# Nanobody recognition of an archaeal FmdE-like protein

The target is a formylmethanofuran dehydrogenase subunit E domain-containing protein from Thermoproteota.

Target sequence: MSYLTFEDAVRFHGHIGPYLAIGYRAGTLARNVLKPRDIYDMYAEIHVPLKRPYTCIADGVQCSTSCTLGKLNIKLIDSNELSISFFCKSSNRKLVLRVKEFIIDEISRIGNLEKAAKYIMSLSPDELFDIANYLAST

Starting nanobody (the binder), numbered sequentially like the target: QVQLQESGGGLVQPGGSLRLSCAASGDVSNILIMGWYRQSPGKQRELVATITSKGSANHVYSVKGRFTISRENAKNAWYLQMNSLKPEDTGVYYCHANLRSGGESWGQGTQVTVSS

The two are predicted to dock like this:
């Protein structure tokens, strides 16, 4: 199975940006940890304030996971935090990623969209997210 | 490459305890999420517990309150303390790591047998 690259995600989204990158990184981590069997095996819930630029996370997640509006396996949910939950049906496993608060401050401090996106792409997964590997019961 | 080696398995009576150890070597800075899986004869390998580099631990419902995953960064090791063991906990226990690079690593397995 071949997933879109970050360059593909930039073309899909229409420009480079740090929240696109955050979503892309979240989905990449979820793929590697949950190892979905196919493009229907995982769904994503994106908990963000329902306004730009936070909602751009969804575009990144779609590109890195193939969880898409058209397949109905991605959802945006209004929230005061920035977190992304992934559920894998075949393994009955859930992964919750919370964007660390200082990341938002660093994005603002950098200002430039391309530099901020490159900053996000340069981090290790645990520098970017608080990682919870939750297990769904039955 | 990351190499993982389990130890601490054995035979124990129901209600007893065991402590499994996993020692990591090689490119240990690449380890992102540490874990334990188990496999009973004729069944699929199943996740038992995970712990992150920051110490966030999760356990499957069937072992919650009885098993505790922990880590020791100085030794590049993580552990599974198994208390109140039941016959259904019998199986081969594998340590596991998700890697920052996107891959994974598995140990060879250690047998745990719970019988009267």
């Amino acid at each position: 199975m071949s997933y879109l690259t970050f360059e593909d995600a930039v073309r899909f989204h229409g420009h480079i940006g740090p929240y696109l990158a955050i979503g892309y990184r979240a989905g990449t981590l979820a793929r590697n940890v949950l190892k979905p069997r196919d493009i229907y095996d995982m769904y994503a819930e994106i908990h963000v304030p329902l306004k730009r630029p936070y909602t751009c996370i969804a575009d990144g997640v779609q590109c890195s996971t193939s969880c898409t509006l058209g397949k109905l396996n991605i959802k945006l949910i209004d929230s005061n935090e920035l977190s992304i939950s992934f559920f894998c049906k075949s393994s009955n496993r859930k992964l919750v990623l919370r964007v660390k608060e200082f990341i938002i401050d660093e994005i603002s401090r950098i200002g430039n969209l391309e530099k901020a996106a490159k900053y996000i792409m340069s981090l290790s997964p645990d520098e970017l997210f608080d990682i919870a590997n939750y297990l769904a019961s039955t | 490459q990351v190499q993982l080696q389990e130890s601490g398995g054995g035979l124990v009576q129901p209600g007893g305890s065991l402590r499994l150890s996993c020692a990591a070597s090689g490119d240990v800075s690449n380890i992102l999420i540490m874990g334990w899986y188990r496999q009973s004869p004729g069944k699929q390998r199943e996740l038992v517990a995970t712990i992150t580099s920051k110490g966030s631990a999760n356990h499957v419902y069937s072992v919650k309150g009885r098993f505790t995953i922990s880590r020791e960064n100085a030794k590049n090791a993580w552990y599974l303390q198994m208390n109140s063991l039941k016959p259904e906990d019998t199986g081969v226990y594998y340590c596991h790591a998700n890697l920052r690079s996107g891959g994974e690593s598995w140990g060879q397995g250690t047998q745990v047998t719970v019988s009267s």

All structures and binding effects described here come from calculation rather than experiment.

1. K54G removes a CDR2 lysine that forms a salt bridge with target D130 but also lies near the like-charged target K100. The substitution is predicted to be helpful, and the variant becomes the incumbent, the best design so far. Glycine makes no lasting contact, so relief from repulsion may outweigh the lost salt bridge.

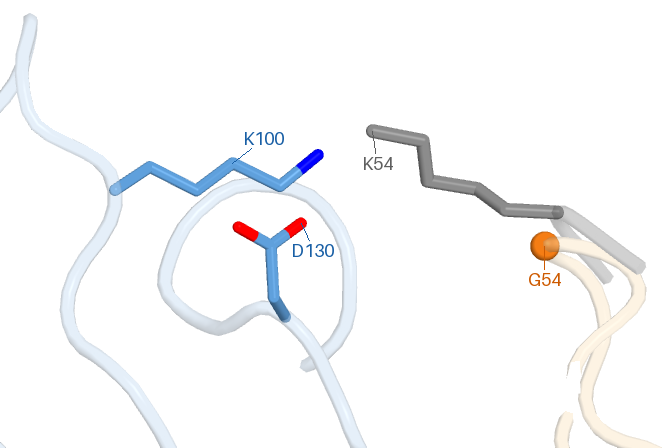
K54G beside target K100 and D130, with the old side chain gray, the new one orange and target residues blue. Dashes in these pictures mark polar contacts in a single prediction; a bond that most other predictions lack is treated as absent in the text.

2. R100H replaces the binder's CDR3 arginine, which rests against target P125 and D126 and pairs with the aspartate's charge. Computed binding goes down sharply. No reliable binding mode emerges, probably because histidine, short and mostly neutral, cannot sustain the salt bridge.

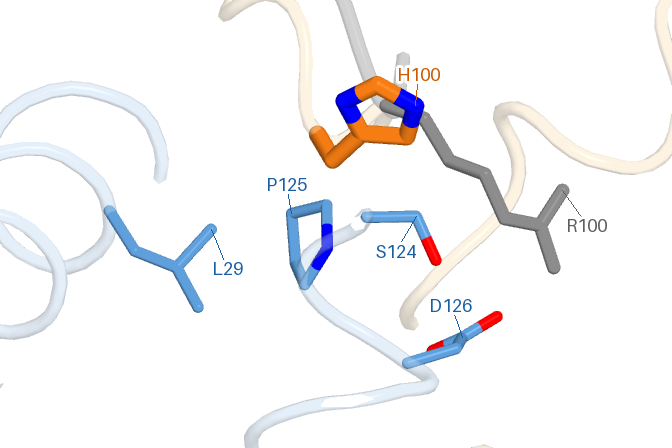
R100H with target L29, S124, P125 and D126.

3. R100K exchanges the same arginine, the partner of target D126, for lysine. This is predicted to be advantageous and is carried forward. Lysine preserves the packing and the salt bridge, although binder N98 loses a hydrogen bond to the backbone of target N32. A long cation appears to suit the site, but the contacts do not explain the gain.

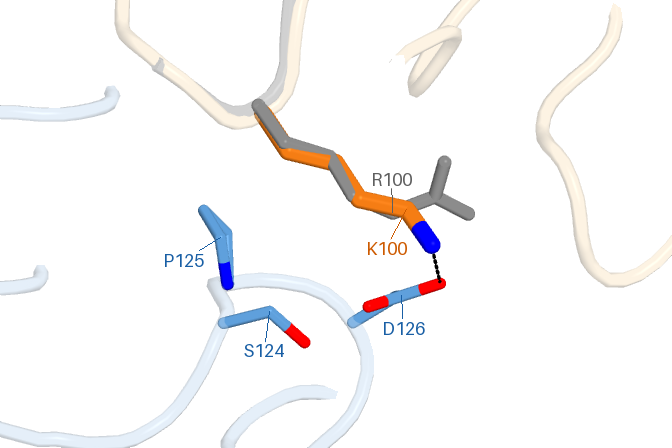
R100K with target S124, P125 and D126.

4. L32F alters a CDR1 leucine nestled against target P125, D126 and I131. The change is predicted to be severely damaging, and the complex cannot be modelled with confidence. A rigid aromatic ring is probably too large for this niche.

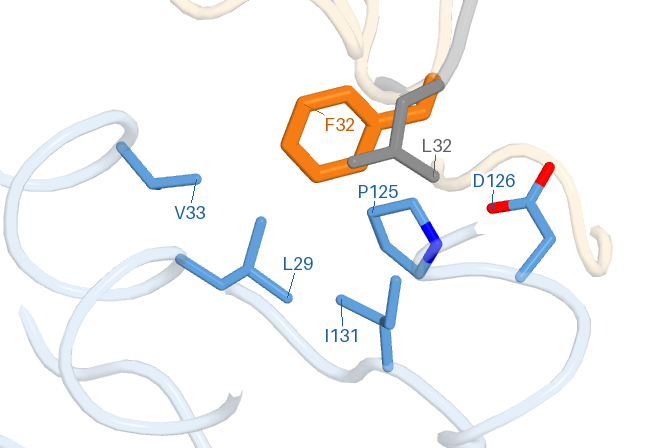
L32F with target L29, V33, P125, D126 and I131.

5. L32M places methionine at the same contact with target P125, D126 and I131. It is computed to be strongly unfavorable, again leaving the binder's placement uncertain. Since both replacements are hydrophobic, the site seems to require leucine's branched shape as well as its nonpolar character.

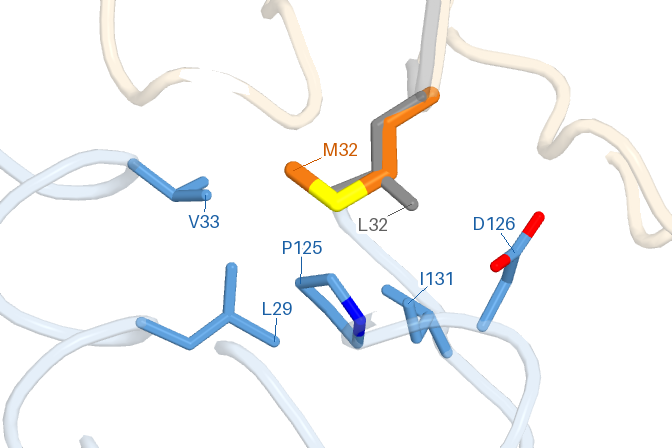
L32M with target L29, V33, P125, D126 and I131.

6. I33F changes the next CDR1 residue, which lies against target V33 and I131. Computed binding falls steeply. Phenylalanine keeps both contacts, but binder L47 parts from target L135 and binder K100 from target P125. The ring may wedge the surfaces apart.

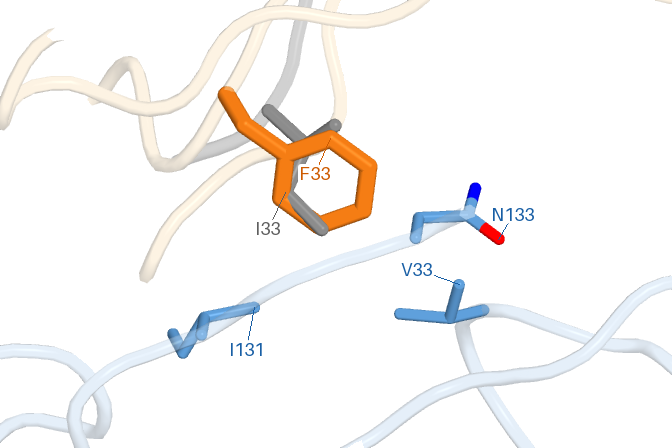
I33F with target V33, I131 and N133.

7. S56R replaces a CDR2 serine that only grazes target I131 and A132. The substitution is predicted to be tolerated, with no clear gain, and the incumbent stays. Arginine leans on A132 without finding a charged partner, which suggests spare room but little use for the charge.

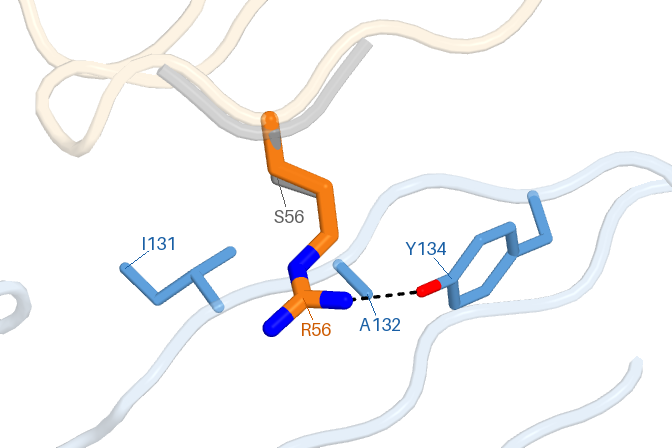
S56R with target I131, A132 and Y134.

8. N98W substitutes a CDR3 asparagine that sits against target V33. This is predicted to be very harmful. The model yields no dependable arrangement of the two proteins, plausibly because the indole cannot fit so close to the target helix.

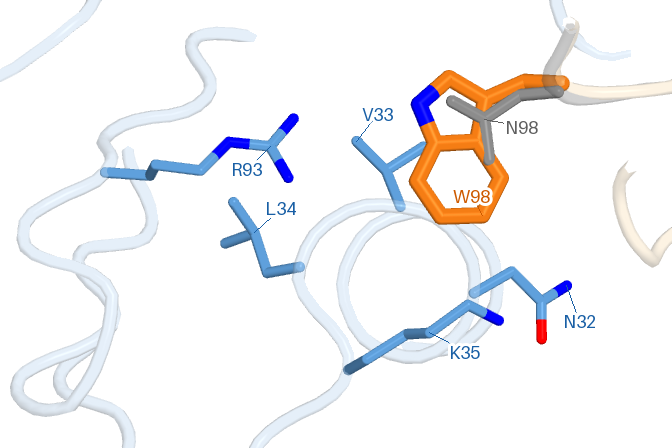
N98W overlaid on the incumbent's pose, with target N32, V33, L34, K35 and R93.

9. E104W replaces a CDR3 glutamate in marginal contact with target K35. Computed binding goes down by a wide margin, and no convincing complex forms. So light a contact hardly explains the loss, though removing a negative charge near the lysine and adding bulk could both contribute.

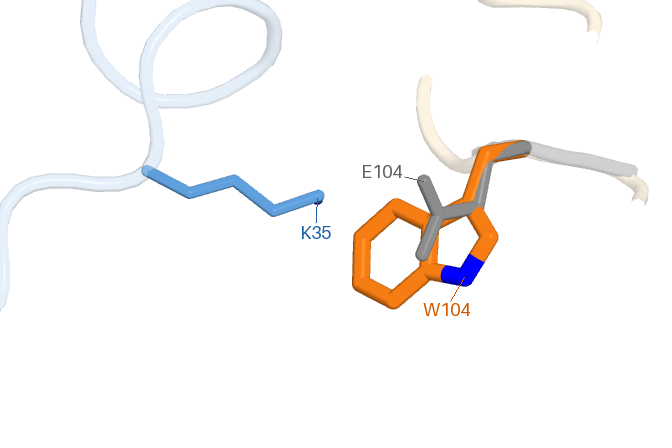
E104W overlaid on the incumbent's pose, with target K35.

10. N58Y alters a CDR2 asparagine that lies along target N133 and Y134 and hydrogen-bonds to the backbone of N133. The variant is computed to be highly unfavorable, with no well-defined binding mode. Tyrosine is probably too long to reproduce this close approach to the target's main chain.

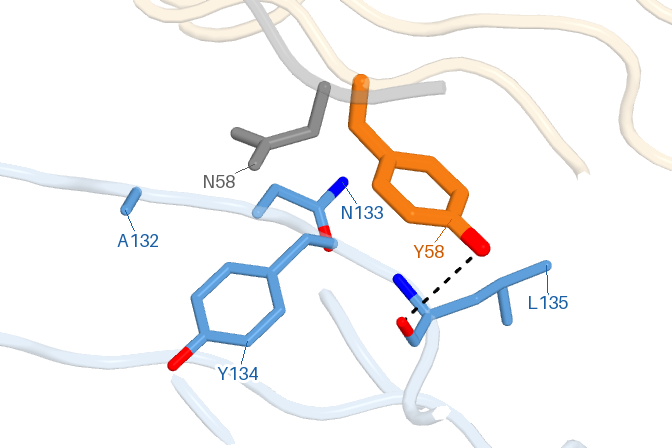
N58Y with target A132, N133, Y134 and L135.

11. S53K replaces the CDR2 serine that hydrogen-bonds to target D126. The substitution is predicted to be harmful. Despite its complementary charge, lysine only brushes the aspartate, so a short, well-placed hydroxyl seems to serve better than a long cation.

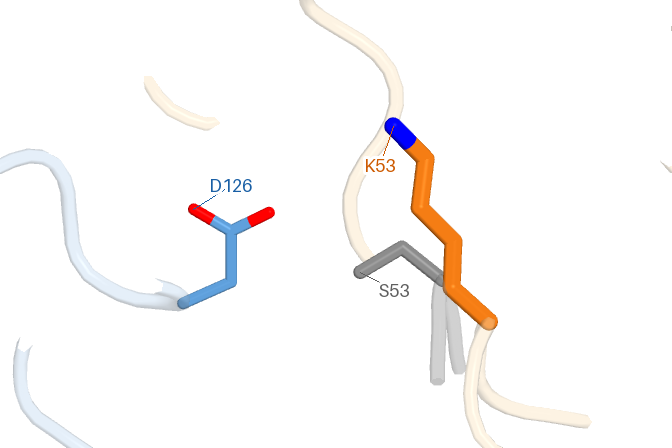
S53K with target D126.

12. M34L+S56Q combines a change in CDR1, where methionine has no persistent target contact, with one at the CDR2 serine that skims target I131 and A132. Computed binding goes up, and both substitutions enter the incumbent. L34 remains out of contact, whereas Q56 meets target A132 and hydrogen-bonds to the backbone of target N133. Binder T50 also gains a hydrogen bond to N133, while binder Y37 loses one to target R93. The new bonds along the strand offer a possible explanation, but neither substitution is tested alone, so the credit cannot be assigned.

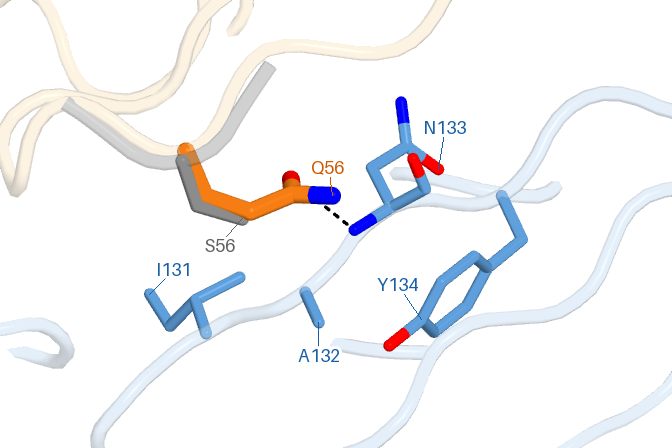
S56Q with target I131, A132, N133 and Y134.

13. N58D acts on the binder asparagine that now rests on target Y134 and L135 and hydrogen-bonds to the backbone of L135. The change is predicted to be highly advantageous and is retained. Aspartate keeps these contacts, while binder Q56 adds packing against target N133 and binder K100 against target S124. Unlike tyrosine, aspartate preserves asparagine's size, and its carboxylate may accept the backbone hydrogen bond more strongly. The contacts alone do not account for so large a gain.

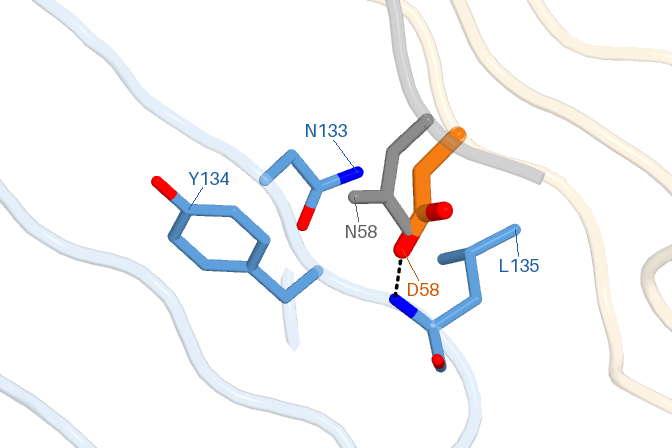
N58D with target N133, Y134 and L135.

14. K100R restores arginine where the binder's lysine touches target S124, P125 and D126 and forms the salt bridge. The reversal is predicted to be harmless but no real improvement, so lysine stays. Arginine makes the same contacts, and binder N98 regains its hydrogen bond to the backbone of target N32. In this background either long cation appears sufficient.

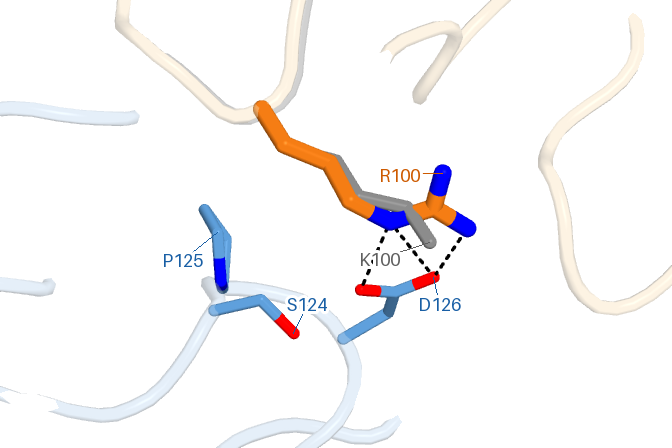
K100R with target S124, P125 and D126.

15. I33F returns in the current incumbent, where the binder's isoleucine contacts target V33. It is predicted to be very damaging. The ring reaches target V33 and N133, but binder S53 loses its hydrogen bond to target D126 and binder N98 leaves target V33. Disruption of other contacts in two backgrounds suggests that phenylalanine is too bulky here.

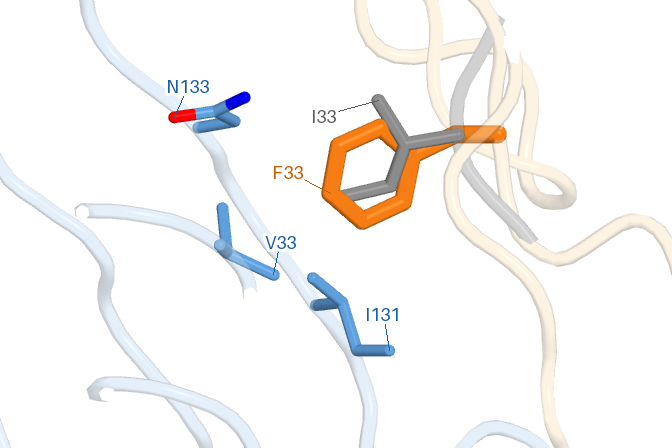
I33F with target V33, I131 and N133.

16. G102Y adds a side chain to a CDR3 glycine that scarcely reaches target N32. Computed binding is essentially unchanged, and the substitution is not kept. Tyrosine spreads over target T28, L29 and N32, but binder E104 loses the salt bridge it makes with target K35 in the incumbent. The two effects may cancel.

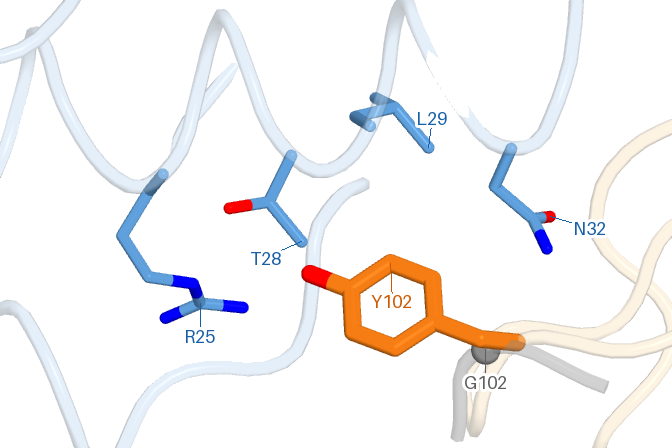
G102Y with target R25, T28, L29 and N32.

The best design overall is variant 13, carrying M34L+K54G+S56Q+N58D+R100K. Its interface is modelled with confidence, and its predicted binding is far better than that of the starting nanobody.

Final sequence: QVQLQESGGGLVQPGGSLRLSCAASGDVSNILILGWYRQSPGKQRELVATITSGGQADHVYSVKGRFTISRENAKNAWYLQMNSLKPEDTGVYYCHANLKSGGESWGQGTQVTVSS

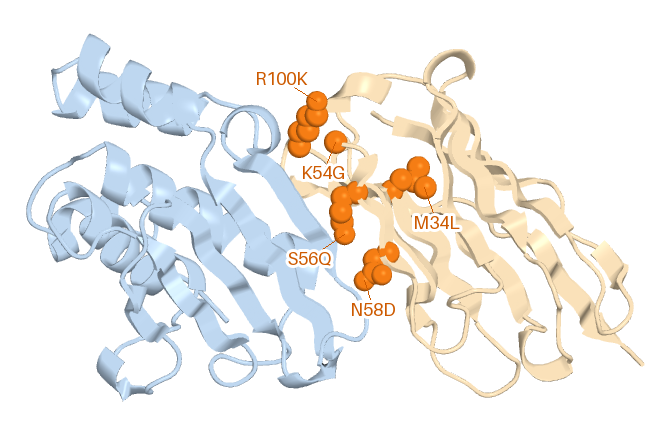
The whole final complex, with the target pale blue, the binder pale orange and side chains that differ from the start as orange spheres.

Against this target, the predictions favor a closely fitted aliphatic center: binder L32 on target L29, P125, D126 and I131, and binder I33 on target V33, with the compact binder N98 alongside. Target D126 is best served by a short hydrogen-bond donor at binder position 53 and a long cation, lysine or arginine, at binder position 100.

Along target residues 132–135, the favored design uses polar groups that can bond to the backbone, notably aspartate at binder position 58, accompanied by Q56, which is tested only together with L34. The binder's framework residues L47 and V60 cover target L135, and binder E104 pairs with target K35. At binder position 54, near target K100, glycine is preferred to lysine.

The predictions argue against the aromatic replacements tried at binder positions 32, 33, 58, 98, 100 and 104, and against methionine at 32 or lysine at 53. Binder positions 56 and 102 accept large side chains, but added contact there does not by itself raise computed binding.